Engineer: The target is the flagellar protein FlgN from Gammaproteobacteria.

Target sequence: MADENQQARLVSLLTQEEEAAGLLLQSLEEEFTALKAHNAPALEQAVSQKQNCVERLEATGRQRMGLLNQPAGPADAKAIEQRLQDQDKTGNLVQLWRQLQDTATRCQEHNRRNGRLVSAHQDRVTQILGILRGQPIKSGLYGPDGSTVSGSDPHTMVKA

Starting binder sequence: MSREELKAILSRMIRIARRLARANRRAIRIFREIFGGPDDPQDRLVLKTDSRYPESLKLLKAL

The predicted pose of the binder on its target:
Amino acid sequence: MADENQQARLVSLLTQEEEAAGLLLQSLEEEFTALKAHNAPALEQAVSQKQNCVERLEATGRQRMGLLNQPAGPADAKAIEQRLQDQDKTGNLVQLWRQLQDTATRCQEHNRRNGRLVSAHQDRVTQILGILRGQPIKSGLYGPDGSTVSGSDPHTMVKA
Amino acid sequence: MSREELKAILSRMIRIARRLARANRRAIRIFREIFGGPDDPQDRLVLKTDSRYPESLKLLKAL
């Protein structure tokens, strides 16, 4: 009936989500390697792939949410699993969802790790810019509280 | 290396880092909104990093 069509479409969408999540995980590993090696061409390639994968994940995830009539706002992974289990004749939907959740969790962990390296990369850029402007190097132009006291004013730079 | 060559290298480094940070930010949103991932304090650090690039570009242009 209509529910059988929905199950087939959910299988297709979850499969597409898992494919995009797997590619995202691969791009996060490439990003990590490129960040450690300071390899700009590899970073450009990794970020482009990451952007494409994130776009695909968003698109397929929104279609799944529409098919499940999920409420707006932050998703509830356990509630989604229960919705799938209630209509899952073969156990296939729940299996796909659990695999996808595992892949998404690994992506989150890698994304956080890589985010810390991007922050360090930005600190290095700030340091190089400070040297080129002839001003003393400070830990971040914003300081711990985010202030941009006098150090951002070129007129007050002391030439070494 | 010339001043212009160095500025080009820094511009590339800044552009790449900005793209990475924006992709990380979008990924964090997707994990929360679509997959139901938990809130994590480290995600706030990733989001904060994105706000630094406009100042870096301003400093570069002042050279």

Analyst: Every structure and effect described here is computed by prediction, not measured.

Engineer: Is there any binding benefit from I34E with G36M?

Analyst: No predicted benefit, no harm. At the end of the binder's first helix, Glu34 trades isoleucine's contact with target Glu58 for Met65 and sits near the like charge of Glu17. In the adjoining loop, Met36 reaches target Ala104 and Gln108, which glycine does not. The effects may cancel, and the starting binder remains the current lead.

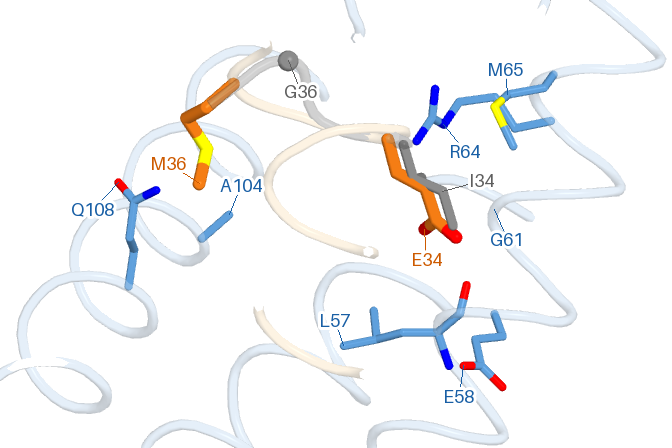
I34E and G36M near target Glu58, Met65, Ala104 and Gln108, with old side chains gray, new ones orange and target residues blue. Dashes in these pictures mark polar contacts in a single prediction; the text goes by what most predictions agree on, which may be fewer bonds.

Engineer: Does I34R help or hurt?

Analyst: Neither, by prediction. Arginine keeps isoleucine's contact with target Gly61 and the backbone hydrogen bond to Arg64. It exchanges Glu58 for Met65 and approaches the positive Arg62, apparently an even trade, so it is not kept.

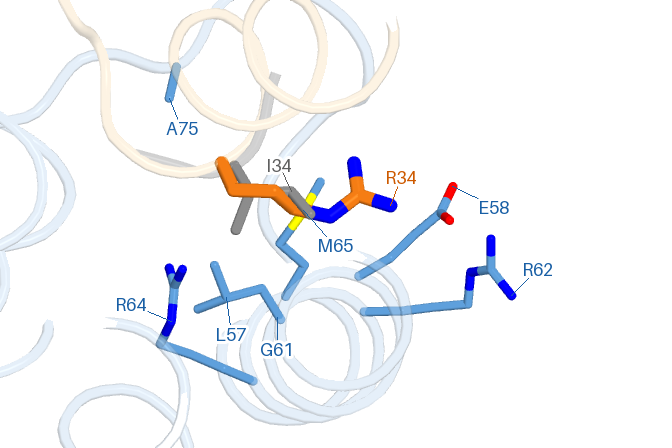
I34R near target Glu58, Gly61, Arg62, Arg64 and Met65.

Engineer: Would you expect E33Q with L59R to help this binder engage the target?

Analyst: No, predicted engagement seems unaffected. Binder Glu33 only grazes the target, whereas Gln33 hydrogen-bonds to target Arg62. In the binder's second helix, position 59 shifts its contact from target Arg133 to Leu129. Neither substitution is carried forward.

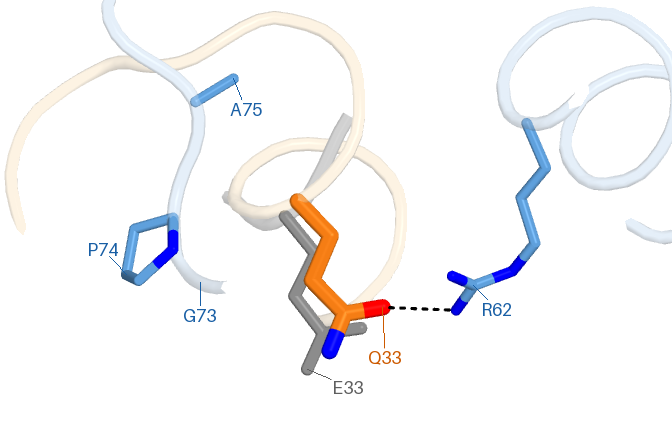
E33Q beside target Arg62, Gly73, Pro74 and Ala75.

Engineer: Judge the A27L plus L59A variant: does binding to the target drop?

Analyst: No, predicted binding climbs, and this design becomes the current lead. Ala27, in the binder's first helix, hardly reaches the target, but leucine nestles against target Leu24 and Val54. Binder position 59 moves from target Arg133 to Leu129, while binder Ile34 shifts toward target Leu100. Filling a hydrophobic gap at position 27 is a plausible cause, though the substitutions arrive together.

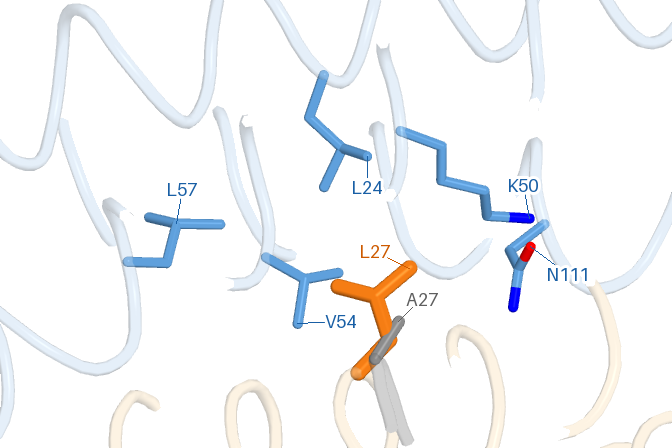
A27L among target Leu24, Lys50, Val54, Leu57 and Asn111.

Engineer: Any binding benefit from R19K?

Analyst: The prediction shows neither benefit nor harm. Arg19, in the binder's first helix, forms a salt bridge with target Glu44 and hydrogen bonds with Ser48 and Gln51. Lysine retains only the contact with Val47, so the contacts don't explain the tolerance. Arginine stays.

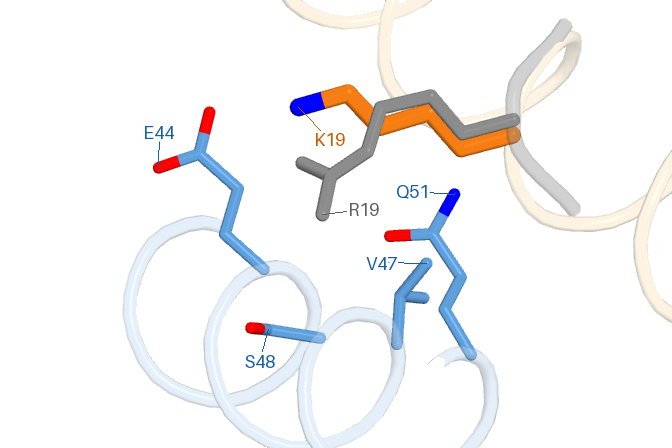
R19K near target Glu44, Val47, Ser48 and Gln51.

Engineer: Does L27S help or hurt?

Analyst: It hurts predicted binding. Small, polar serine loses leucine's fit against target Leu24 and Val54 and only skims the surface. This supports the inference that the patch rewards hydrophobic bulk, and Leu27 stays in the binder.

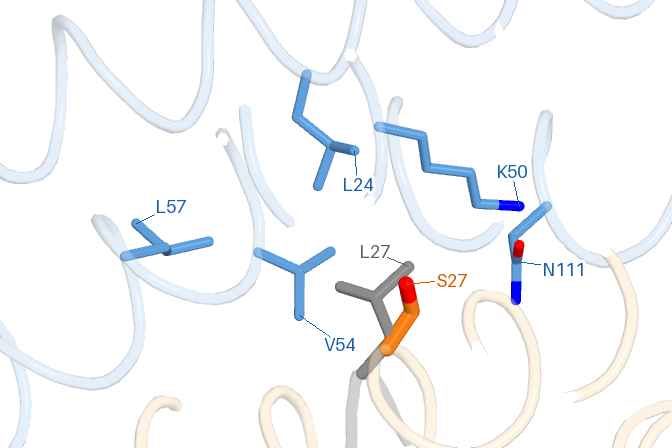
L27S among target Leu24, Lys50, Val54, Leu57 and Asn111.

Engineer: Would you expect R52D to help engagement?

Analyst: No, modelled engagement is about the same. Arg52, in the binder's second helix, makes a salt bridge with target Asp123 and a hydrogen bond with Thr126, while aspartate merely brushes Gln122. Those bonds seem dispensable here, perhaps because water competes for them. The current lead stands.

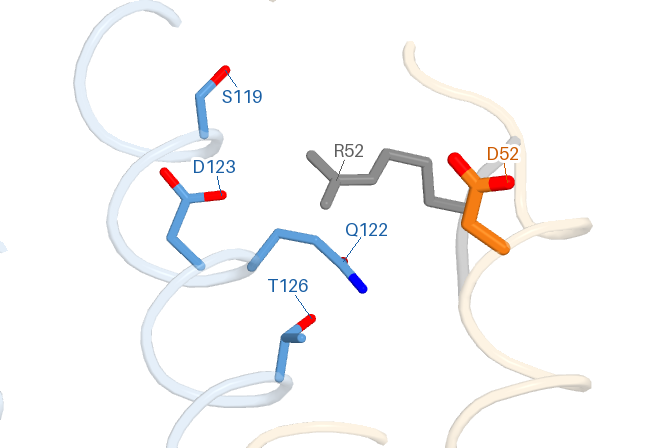
R52D near target Ser119, Gln122, Asp123 and Thr126.

Engineer: Judge the V46I variant: does binding drop?

Analyst: No, it climbs in the prediction, making this design the current lead. Both residues rest against target Arg112 from the binder's second helix, and isoleucine's extra carbon may fit that long side chain better. Elsewhere, binder Gln42 gains a hydrogen bond to target Arg116, and binder Arg15 a salt bridge to target Glu44, so the benefit could be indirect.

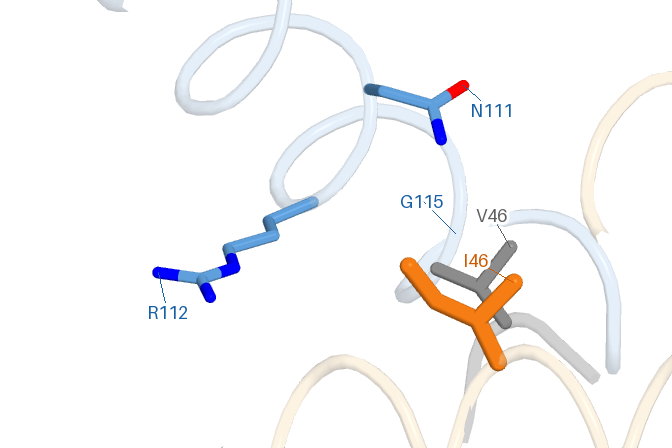
V46I beside target Asn111, Arg112 and Gly115.

Engineer: Any binding benefit from R12Y with I34R?

Analyst: None. The pair is a large predicted liability and is discarded. In the binder's first helix, Tyr12 replaces arginine's salt bridge to target Glu44 with hydrogen bonds to Glu44 and the Ala40 backbone. Binder Ile34 now lies against target Gln101 and Ala104, and arginine abandons that site for Gly61 and Met65, near the like charge of Arg62. This design alone cannot divide the blame.

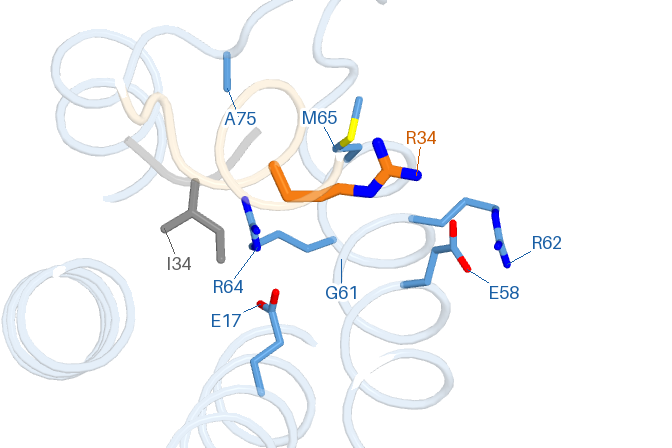
I34R near target Gly61, Arg62, Arg64 and Met65.

Engineer: Does S56A help or hurt?

Analyst: It is predicted to hurt, so serine stays. At this position in the binder's second helix, both residues make only glancing contact with target Val125 and Leu129, which doesn't explain the loss. Farther away, binder Asn24 loses its hydrogen bond to target Asn111.

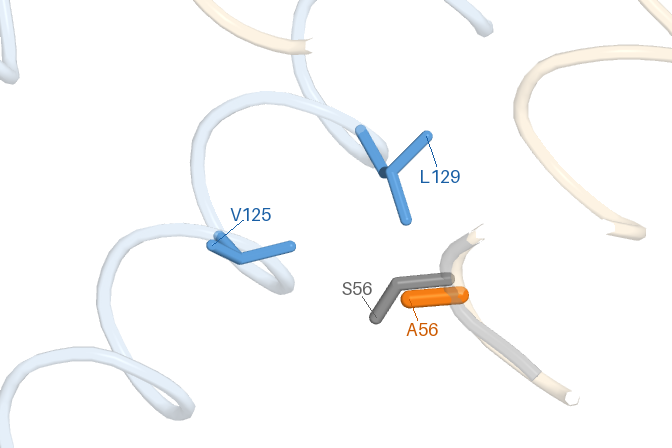
S56A beside target Val125 and Leu129.

Engineer: Would you expect R12Y alone to help the binder engage?

Analyst: No, it should hinder engagement, according to the prediction. Binder Arg12 touches target Pro41 and pairs with Glu44. Tyrosine instead leans on Ala40 and hydrogen-bonds to its backbone. A neutral ring seems a poor replacement for a positive charge beside that glutamate, so arginine stays.

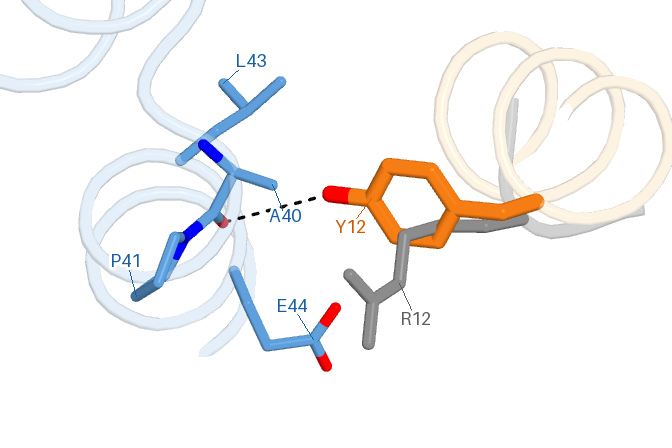
R12Y near target Ala40, Pro41, Leu43 and Glu44.

Engineer: Judge the D40E variant: does binding drop?

Analyst: Yes, predicted binding drops sharply. Asp40, in the loop between the binder's helices, forms a salt bridge with target Arg112. Glutamate still touches that arginine but loses the bridge. The charge is unchanged, so the extra length probably misplaces the carboxylate. Aspartate stays.

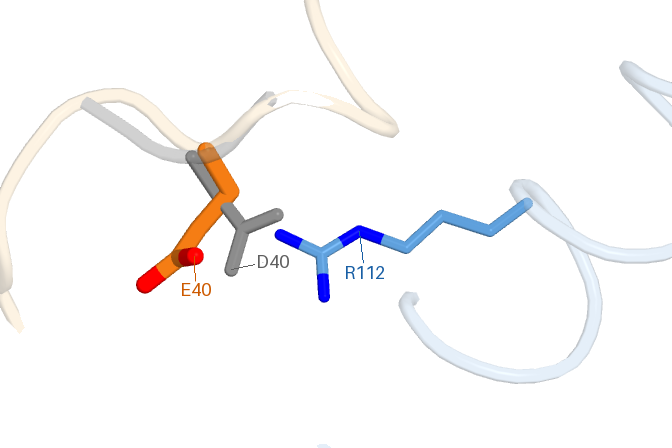
D40E beside target Arg112.

Engineer: Any binding benefit from R12Y with Q42G?

Analyst: None. It's a predicted liability and is set aside. Binder Tyr12 again touches target Ala40 without arginine's bridge to Glu44. Early in the binder's second helix, glycine removes Gln42's hydrogen bond to target Arg116 and most of its contact with Arg112. R12Y is unfavorable alone, so the cost of Q42G is unclear.

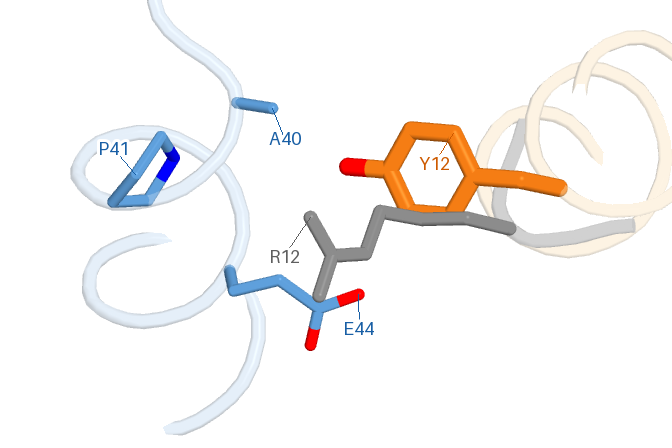
R12Y near target Ala40, Pro41 and Glu44.

Engineer: Does R19K help or hurt in the current lead?

Analyst: Here it hurts predicted binding and is rejected. Binder Arg19 pairs with target Glu44 and touches Gln51, whereas the shorter lysine scarcely reaches Val47 or Gln51. Lysine also loses the bridge in the design that tolerates it, so that alone can't explain the difference. Its failure to hold Val47 this time may contribute.

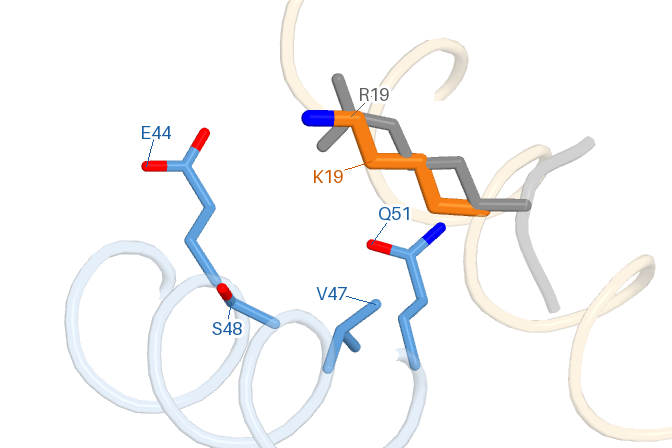
R19K near target Glu44, Val47, Ser48 and Gln51.

Engineer: Would you expect I34R alone to help engagement now?

Analyst: No, it should hinder engagement severely in the model, so isoleucine stays. Arginine gives up the contacts with target Gln101 and Ala104, including a backbone hydrogen bond to Gln101, and settles near Arg62. It also approaches Arg62 in the starting binder without harm, so repulsion is an incomplete explanation. More likely, isoleucine now has a better site to lose.

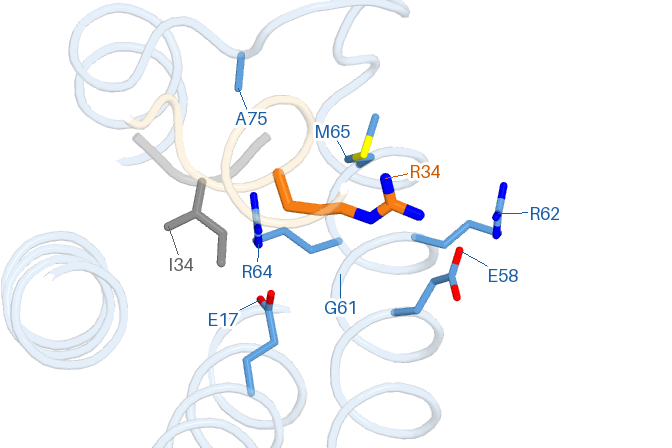
I34R near target Glu58, Gly61, Arg62, Arg64 and Met65.

Engineer: Judge the R12Y plus R52D variant: does binding drop?

Analyst: Yes, it drops in the prediction, and neither substitution is kept. Binder Tyr12 again forfeits the salt bridge to target Glu44. Binder Asp52 loses arginine's hold on target Gln122 and Asp123 and finds no stable partner. Given their separate outcomes, R12Y is the likelier cause.

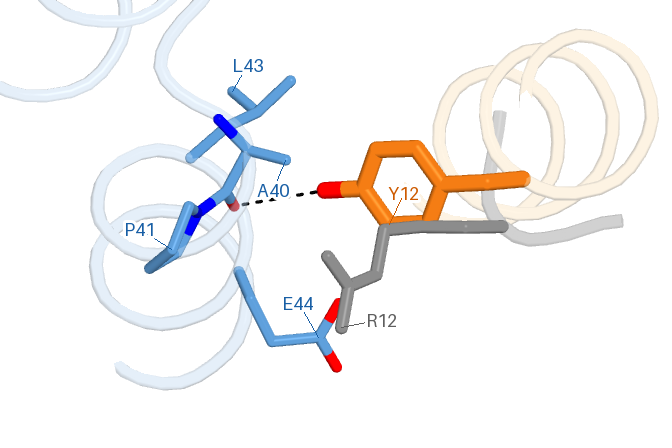
R12Y near target Ala40, Pro41, Leu43 and Glu44.

Engineer: Any binding benefit from R3F with E33M?

Analyst: None. Together they are a predicted liability and are dropped. Near the binder's N-terminus, Arg3 lies against target Leu132 and hydrogen-bonds to its backbone, while phenylalanine makes only faint contact. Binder Met33 keeps glutamate's contact with target Met65 but loses the backbone hydrogen bond to Gln70. Either loss could matter.

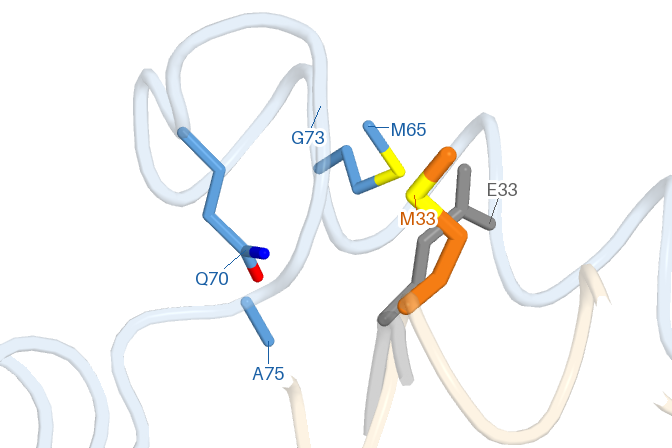
E33M near target Met65, Gln70, Gly73 and Ala75.

Engineer: Does N24E help or hurt?

Analyst: It hurts, by prediction. Asn24, in the binder's first helix, hydrogen-bonds to target Lys50 and Asn111. Glutamate gains a salt bridge to Lys50 but also brings negative charge close to target Glu31. A neutral amide probably suits these mixed charges better, and asparagine stays.

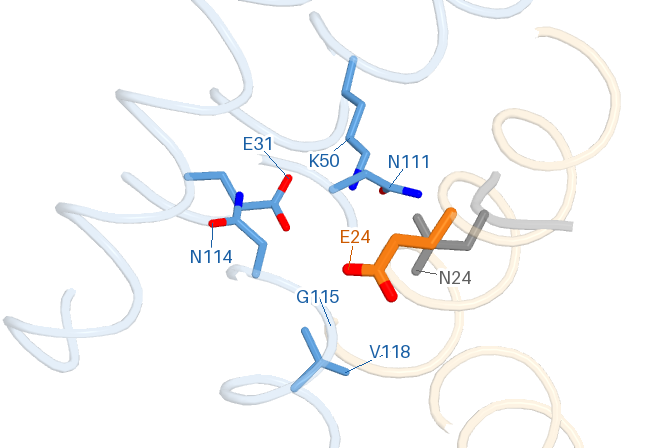
N24E among target Glu31, Lys50, Asn111 and Val118.

Engineer: Would you expect I16M with E33D to help the binder engage?

Analyst: No, the pair is predicted to hinder engagement and is not kept. In the binder's first helix, Met16 retains target Leu43 and Glu44 and adds Val47, but loses isoleucine's contacts with Ala40 and His121. Binder Asp33 still touches target Met65 but no longer bonds to Gln70. Binder Arg12 and Arg15 also lose their bridges to target Glu44. Neither substitution can be singled out.

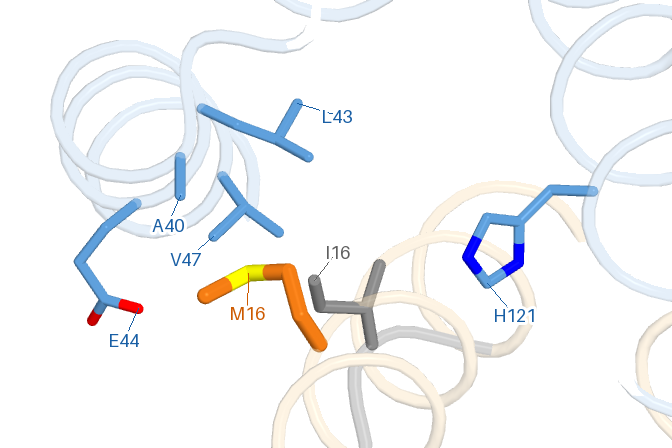
I16M among target Ala40, Leu43, Glu44, Val47 and His121.

Engineer: Which design is best overall?

Analyst: The one carrying A27L, V46I and L59A. Its predicted binding is far better than the starting binder's, and its modelled interface is confident.

Final binder sequence: MSREELKAILSRMIRIARRLARANRRLIRIFREIFGGPDDPQDRLILKTDSRYPESLKALKAL

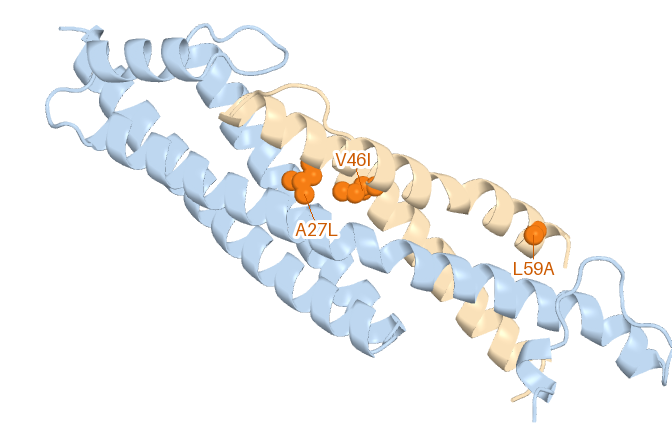
The final complex, with the target pale blue, the binder pale orange and side chains that differ from the start as orange spheres.

Engineer: What does this target want from a binder?

Analyst: The predictions favor hydrophobic side chains that fit its helices closely: binder Leu27 against target Leu24 and Val54, binder Ile34 against target Gln101 and Ala104, and binder Ile46 against target Arg112. Binder Leu10, Met13, Ile16, Leu20, Ile30, Phe31 and Phe35 extend that modelled surface, though none is varied alone.

Around it, they favor precisely placed polar groups: arginines at binder positions 12 and 19 for target Glu44, a short aspartate at binder position 40 for target Arg112, and neutral asparagine at binder position 24 between target Lys50 and Asn111. Binder Ser56 is preferred to alanine for unclear reasons, while the salt bridge from binder Arg52 appears less important.

On the binder, the predictions argue against a small polar residue at 27, tyrosine at 12, and glutamate at 24 or 40. They also disfavor lysine at 19 and especially arginine at 34 in the final design, even though earlier designs tolerate them.